User: The target is a PTS EIIA type-4 domain-containing protein from Lachnospiraceae.

Target sequence: MEQFLLASHGSLARAMKETAAFLLGTNENVHCLCAYVDEASMNLEQMVGEWAAGRKTEEHWTVITDIFGGSVNNEFMKYAGDPGVNLVAGMSLPLVIGLLNQPGQVGPDAIRAVLAQVRSSIAYCNDMMEKQDMEDEDF

Starting minibinder: SQAEKFLAEIAKEQAKDLSKAEIKIVKTRIRDSRNALLWFIVQEHKTDGGFTKADEEQSVKELNAIYDKAYAVLEELKAKWLAREAAAQ

Backbone model:
């Protein structure tokens, strides 16, 4: 059973889950963890520990965090060696869509392929504007 | 597939009496959902040498077949709205 956990500082994960549902429809296997938004979410270690303890053996989890090396990402790193856990950093809408769109089990090769595709879409779009060439001279 | 799941959710809108604004939102969802998934098909051709141009064309055809059905639902929603407006005159 493929499960996805979107985890962020603040409400980014919830917004991302909602936006993914807007574009792909509601997914019962997409969850969010929004740290530091209220008293209950201030204890990150407890929240992540509760997620970890609640996993079922048949579940495969892909955790998508916001900032690589931030406190949320670091907490999930404690579980990245567990069987059935994938940890990805750099949450973005294309990343979430790309991972949700994977056929079958989400394995390391599929994750790496989606990351490569997503990295190619991170752009300073002004660099992609076609120059109007007024000279054909070779310099 | 995520496209088929999306279509199933859009099809549920057929039972609802949506406002004009809500129908415009459904249109936006269909368009942008299709474009998002299409983008990944194109990237797979660009980044995976085993994913040929013929594979890309077949995947696009399959995607479009699903989204054509979603657009048919949109047209039914528009027609239903127009009928309600005509009945209210």
């Amino acid at each position: 059973m493929e499960q996805f956990l979107l985890a962020s500082h603040g409400s980014l994960a919830r917004a991302m889950k909602e936006t993914a549902a807007f574009l792909l429809g509601t997914n019962e296997n997409v969850h969010c963890l929004c740290a530091y938004v209220d008293e209950a979410s201030m204890n990150l270690e407890q929240m992540v520990g509760e997620w970890a303890a609640g996993r079922k053996t048949e579940e495969h989890w892909t955790v998508i965090t916001d900032i690589f090396g931030g406190s949320v990402n670091n907490e999930f790193m404690k579980y990245a060696g567990d069987p059935g856990v994938n940890l990805v950093a750099g949450m973005s809408l294309p990343l979430v869509i790309g991972l949700l769109n994977q056929p079958g089990q989400v394995g390391p090769d599929a994750i790496r392929a989606v990351l490569a595709q997503v990295r190619s879409s991170i752009a300073y779009c002004n660099d992609m504007m076609e120059k109007q060439d007024m000279e054909d001279e070779d310099f | 597939s995520q496209a088929e799941k999306f279509l199933a959710e859009i099809a549920k809108e057929q039972a609802k009496d949506l406002s004009k604004a809500e129908i415009k939102i459904v249109k936006t969802r269909i368009r942008d959902s299709r474009n998002a998934l299409l983008w990944f098909i194109v990237q797979e051709h660009k980044t995976d040498g085993g994913f040929t141009k013929a594979d890309e064309e077949q995947s696009v055809k399959e995607l479009n077949a699903i989204y054509d059905k979603a657009y048919a639902v949109l047209e039914e929603l528009k027609a239903k709205w127009l009928a309600r407006e005509a009945a209210a005159q």

All structures and binding effects discussed here are computed, not measured.

What happens with Q2R, E13Y, K16E and D17E in the binder?

Advisor: This variant ranks better than the start and becomes the incumbent, the design that further substitutions build on. In the binder's first helix, Gln2 hydrogen-bonds to target Asn27, whereas the longer Arg2 lies against target Leu100 and Asn101. That reach may help, but the credit could be shared with positions 13, 16 and 17, although they make no lasting target contact.

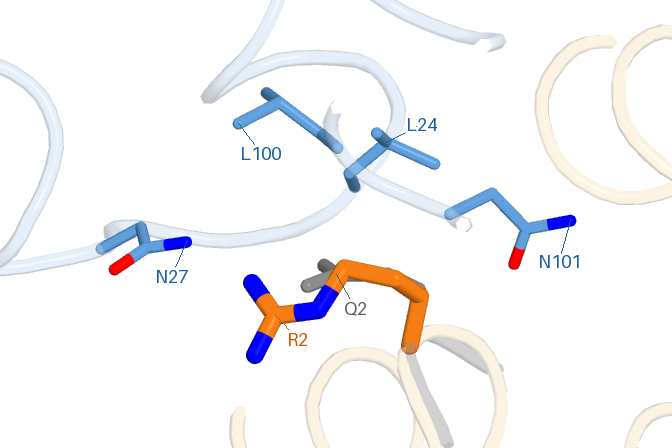
Q2R, with the old side chain gray, the new one orange, and target Leu24, Asn27, Leu100 and Asn101 blue. Throughout, dashed lines are the polar contacts of just the one model drawn; the discussion ignores those that don't recur across predictions.

User: What about R2Y, F6S, R29F and T47Q?

Advisor: They rank far worse, with no reliably modelled complex. In the incumbent, first-helix Phe6 rests on target Leu23 and Leu24, while second-helix Arg29 hydrogen-bonds to the backbone of target Ala21 and Phe22. Serine offers little nonpolar surface and phenylalanine's side chain cannot donate those bonds, so either could be costly.

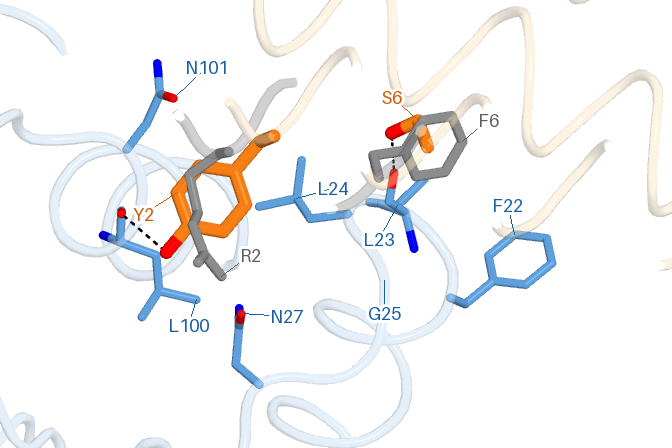
R2Y and F6S beside target Leu23, Leu24, Leu100 and Asn101.

User: How do R2T and R29V fare?

Advisor: The pair is predicted to destabilize the complex severely, leaving its geometry uncertain. Both long arginines become short, branched residues, which probably struggle to reach target Leu100 and Phe22, respectively.

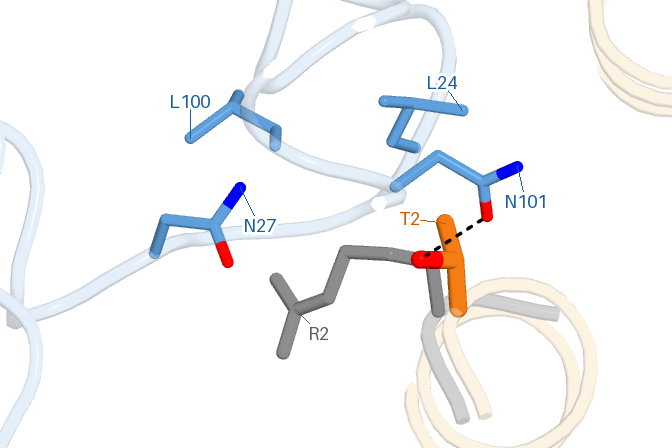
R2T near target Leu100 and Asn101.

User: And F6L, R29S, W39Y and T47D?

Advisor: This variant ranks far worse and has no dependable bound structure. Besides shrinking binder Phe6 and Arg29, it alters the second helix where Trp39 meets target Gln117 and Ser121, and Thr47 meets target Ala113. Reduced coverage of the target is a plausible cause.

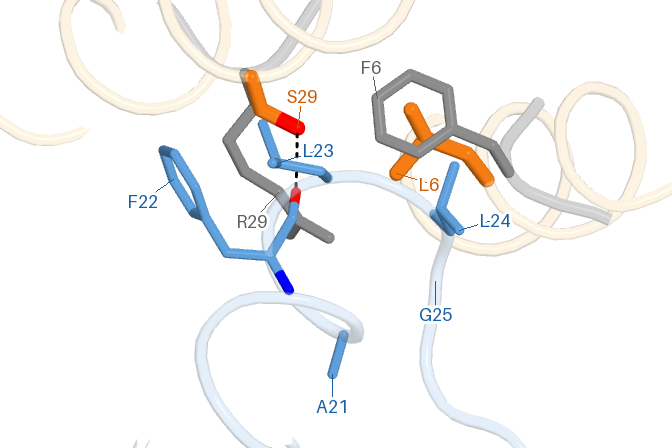
F6L and R29S with target Ala21, Phe22, Leu23 and Leu24.

User: What do F40W and T47V do?

Advisor: A large destabilization is predicted, and the binder's placement becomes unclear. Its second-helix Phe40 sits against target Pro94, Ile97, Gly98 and Gln117. Tryptophan may be too bulky there, though valine's removal of the binder's Thr47 hydroxyl could also matter.

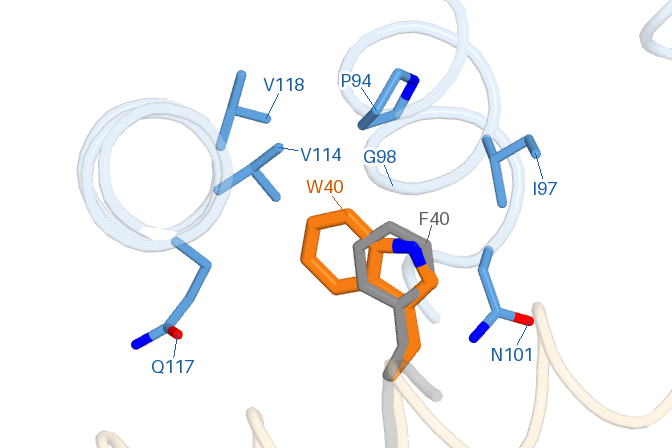
F40W among target Pro94, Ile97, Gly98 and Gln117.

User: How about E9A, R29Q, Q43I and E44N?

Advisor: Together they rank far worse, without a trustworthy model of the complex. First-helix Glu9 lies against target Gly25 and Thr26 and hydrogen-bonds to the latter, which alanine's side chain cannot do. The variant also shortens binder Arg29 and replaces Gln43 and Glu44 near target Gln117, so no single cause stands out.

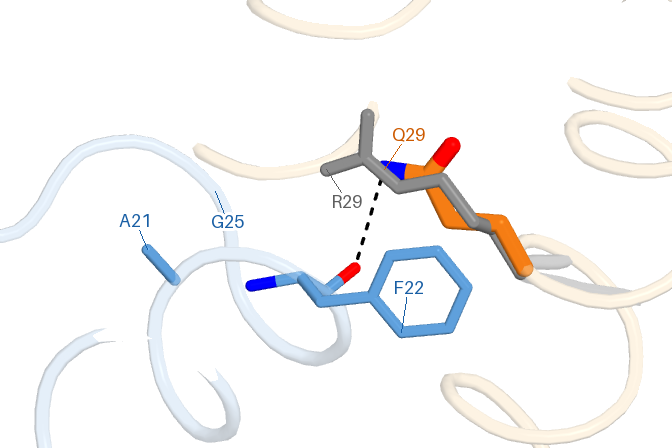
R29Q near target Ala21, Phe22 and Gly25.

User: What comes of R2N with R29V?

Advisor: It ranks far worse, and its bound arrangement is unresolved. Binder Val29 has now fared badly alongside both Thr2 and Asn2. That suggests the arginine's bonds to the target backbone matter, but both variants also shorten binder position 2.

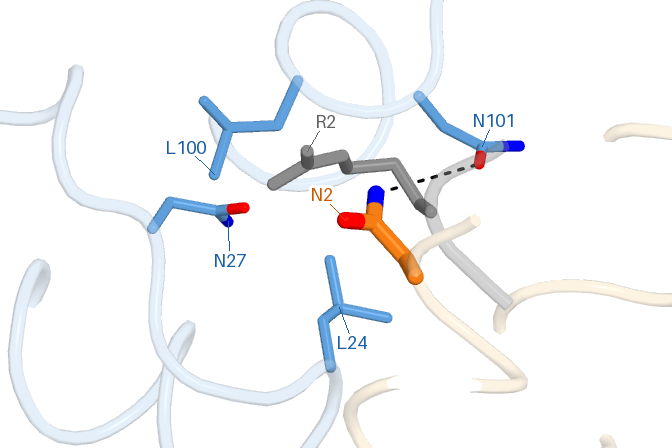
R2N with target Asn27, Leu100 and Asn101.

User: What is the effect of E9N and Q43Y?

Advisor: They are predicted to destabilize the complex greatly, and no credible docking emerges. Asparagine is shorter than binder Glu9 and uncharged, so it may miss target Thr26. Tyrosine also puts a large ring where binder Gln43 meets target Gln117.

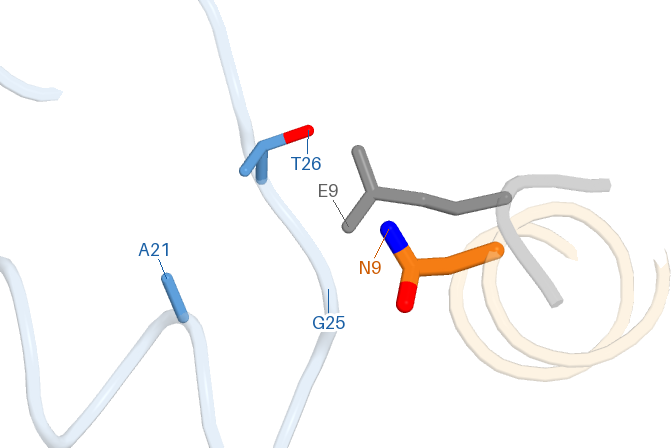
E9N beside target Gly25 and Thr26.

User: And F6V with S33Y?

Advisor: This pair ranks far worse, leaving the new contacts unknown. Second-helix Ser33 nestles against target Leu23 and hydrogen-bonds to its backbone. Tyrosine could crowd that close approach, while valine offers target Leu23 and Leu24 less surface than binder Phe6 does.

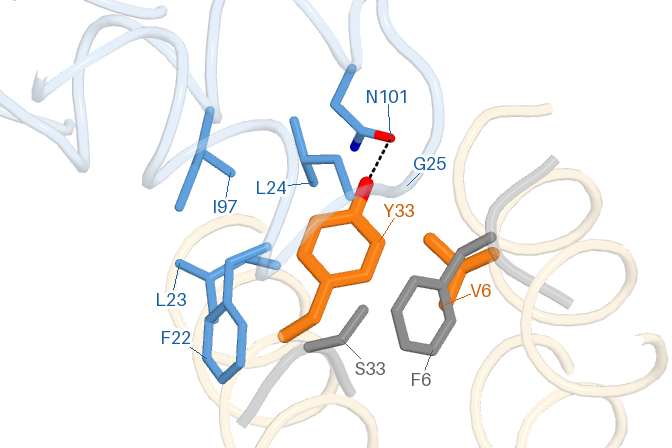
S33Y and F6V around target Leu23 and Leu24.

User: How does a variant with R2N, I25V, T28W and F40Q do?

Advisor: It ranks far worse and cannot be placed reliably on the target. Second-helix Ile25 and Thr28 both touch target Phe22, and one shrinks while the other grows. Binder Gln40 also brings a polar amide to the mostly nonpolar patch around target Ile97, another possible cost.

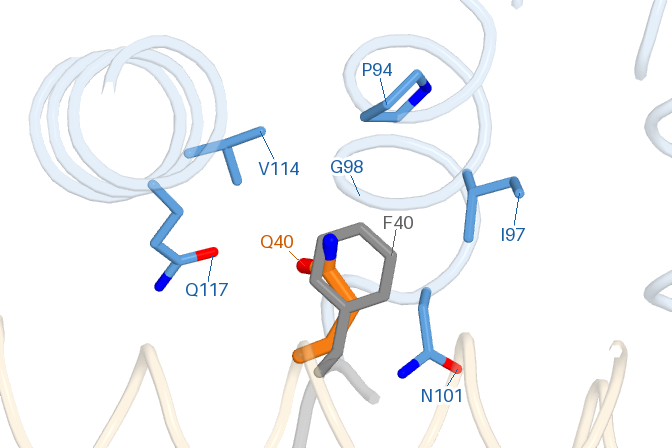
F40Q facing target Pro94, Ile97 and Gly98.

User: What about E9D and R29H?

Advisor: The prediction is a strongly destabilized complex of uncertain structure. Aspartate keeps the charge of binder Glu9, and histidine can donate a hydrogen bond as binder Arg29 does, but both are shorter. Reaching the target backbone may therefore require length as well as suitable chemistry.

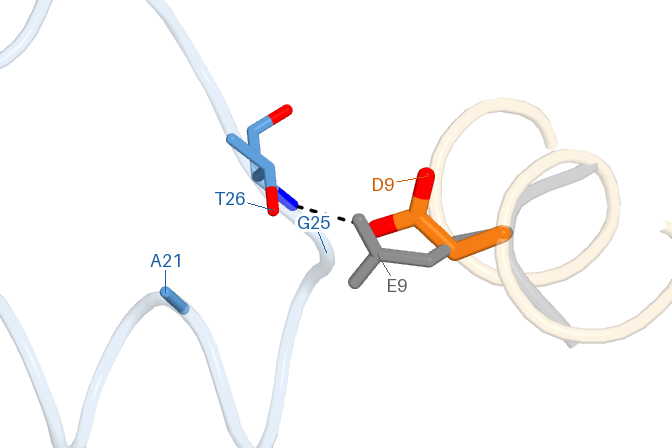
E9D next to target Gly25 and Thr26.

User: How do F6M and D32I compare?

Advisor: They rank far worse than the incumbent, with no convincing bound model. Methionine is nonpolar but lacks the flat ring that binder Phe6 lays on target Leu23 and Leu24. Second-helix Asp32 only grazes target Leu23, so I suspect the lost ring, though the substitutions are not separated.

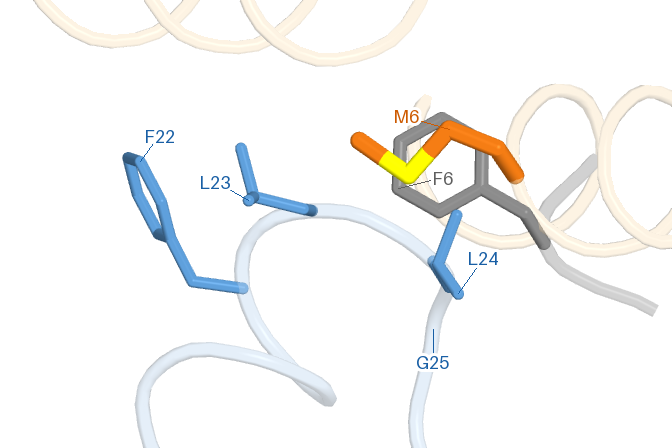
F6M with target Leu23 and Leu24.

User: What happens with Q43R and E44A?

Advisor: The variant ranks worse. Binder Gln43 rests against target Gln117, but Arg43 only brushes it, and position 44 stays marginal. Binder Phe40 gains a backbone hydrogen bond with target Gln117, and binder Thr47 gains contact with target Ala116 and Gln117, evidently without compensating.

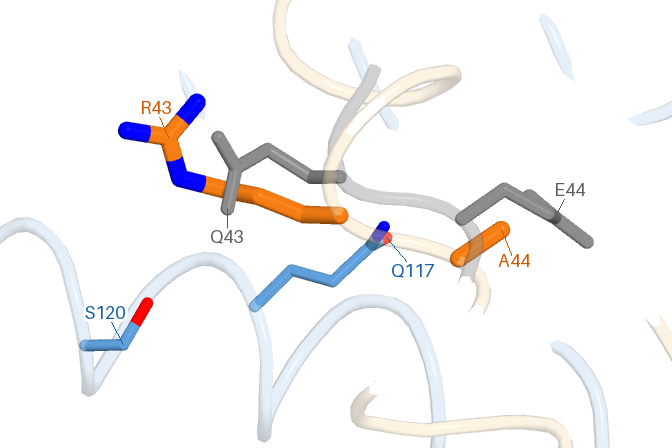
Q43R and E44A near target Gln117 and Ser120.

User: And A36V with E44Q?

Advisor: These are predicted to stabilize the complex, and both join the incumbent. Second-helix Ala36 hardly reaches target Ile97, whereas valine's extra methyl groups settle against it. Binder Gln44 still only skims target Gln117, and binder Glu9 loses some contact with target Thr26. The added nonpolar packing is the likeliest explanation, though it is not isolated.

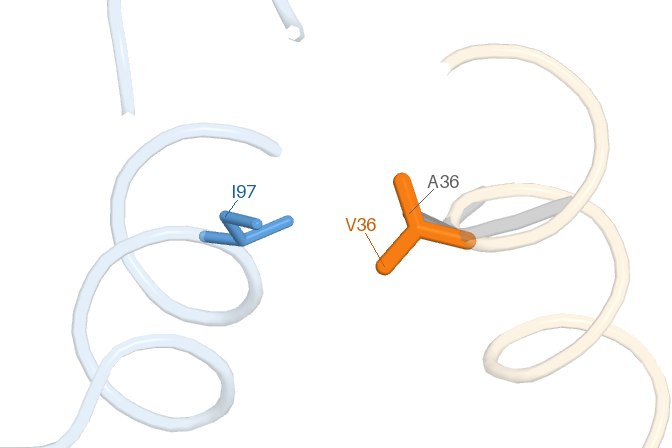
A36V beside target Ile97.

User: What do R2Q, D32I, S33V and V36L give?

Advisor: A variant that ranks far worse and lacks a reliable bound structure. Binder position 2 reverts to glutamine and Asp32 turns nonpolar. Binder Val33 has no hydroxyl for the target's Leu23 backbone, and binder Leu36 may overfill the space beside target Ile97.

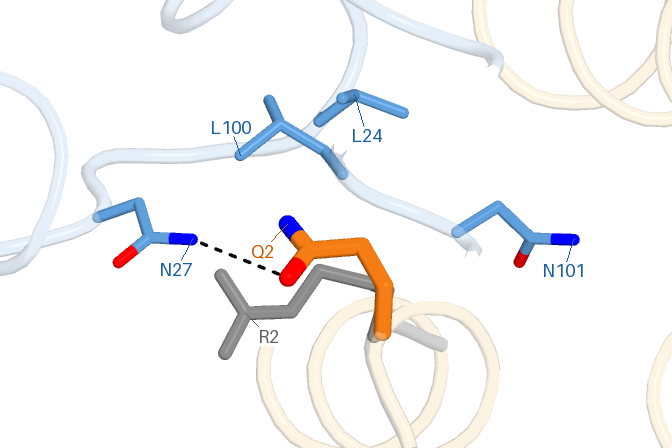
R2Q near target Asn27, Leu100 and Asn101.

User: How about G49P and E56L?

Advisor: This variant ranks better and becomes the incumbent. Neither binder position, 49 in a loop or 56 in the third helix, keeps contact with the target before or after, so the contacts do not explain the gain. Proline might stiffen the loop, and leucine might support the helix.

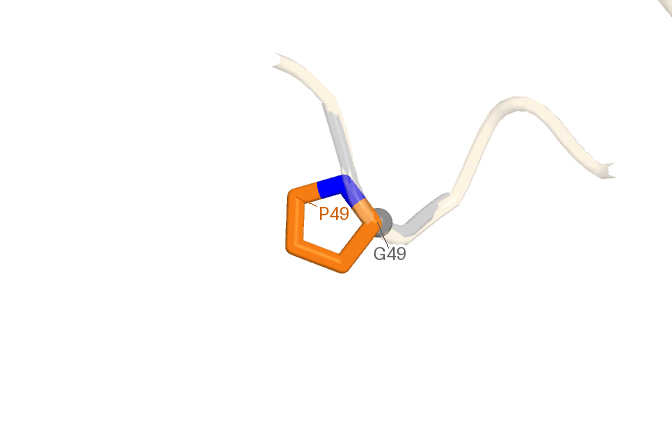
G49P, with no target residue close enough to be drawn.

User: What is the result of E9H and F40I?

Advisor: They are predicted to destabilize the complex substantially. Binder His9 still touches target Gly25 but loses glutamate's hydrogen bond to the target's Thr26 backbone. Binder Ile40 keeps target Ile97 and picks up Asn101, but gives up Pro94, Gly98 and Val118, while binder Trp39 shifts from target Val118 to Pro94. Both the missing bond and the missing ring may contribute.

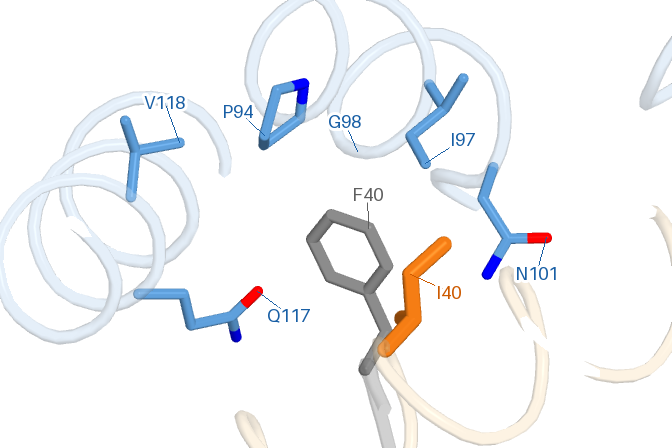
F40I among target Pro94, Ile97, Gly98, Asn101 and Val118.

User: And R2E with Q43R?

Advisor: The pair ranks worse, so the incumbent stays. Binder Glu2 retains target Leu100 and Asn101 but loses arginine's contact with Leu24. Binder Arg43, like Gln43, touches target Gln117 and hydrogen-bonds to Ser120. Shortening position 2 or reversing its charge may be responsible, although Q43R also appears in an earlier variant that ranks worse.

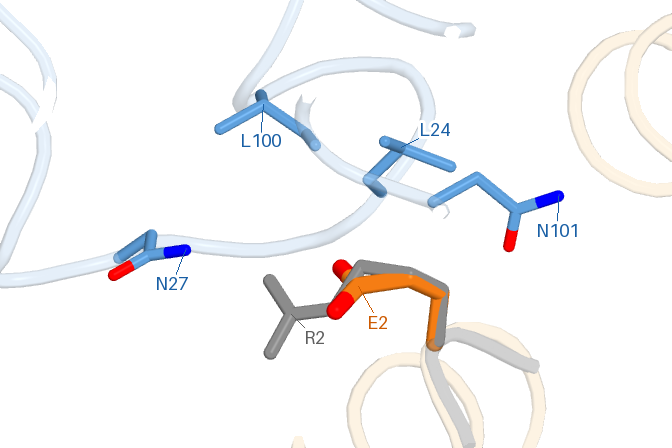
R2E beside target Leu24, Leu100 and Asn101.

User: Which design is best overall, and what does this target want?

Advisor: The best carries Q2R, E13Y, K16E, D17E, A36V, E44Q, G49P and E56L. It ranks far better than the start, and its interface is predicted with confidence.

Final sequence: SRAEKFLAEIAKYQAEELSKAEIKIVKTRIRDSRNVLLWFIVQQHKTDPGFTKADLEQSVKELNAIYDKAYAVLEELKAKWLAREAAAQ

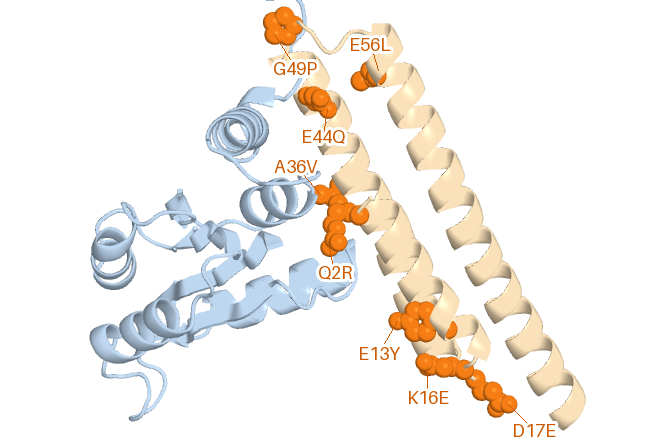
The final complex, with the target pale blue, the binder pale orange and side chains that differ from the start as orange spheres.

The predictions favor nonpolar cover for two target patches. Binder Phe6 and Leu37 meet the one at Leu23 and Leu24, with binder Ile25 and Thr28 on neighboring Phe22. On the other, binder Phe40 spans Pro94, Ile97, Gly98 and Val118, flanked by a modest Val36 on Ile97 and a broad Trp39 on Val118 and Ser121.

They also favor polar side chains sized to reach the target backbone: a long donor at binder Arg29 for Ala21 and Phe22, a long acceptor at Glu9 for Thr26, and a small hydroxyl at Ser33 for Leu23. At the edges, binder Arg2 reaches target Leu24, Leu100 and Asn101, and Gln43 bonds to target Ser120.

Because substitutions always come in groups, these preferences are inferences. The predictions argue against replacing binder Phe6 or Phe40, shortening Glu9 or Arg29, enlarging Ser33, or putting arginine at position 43.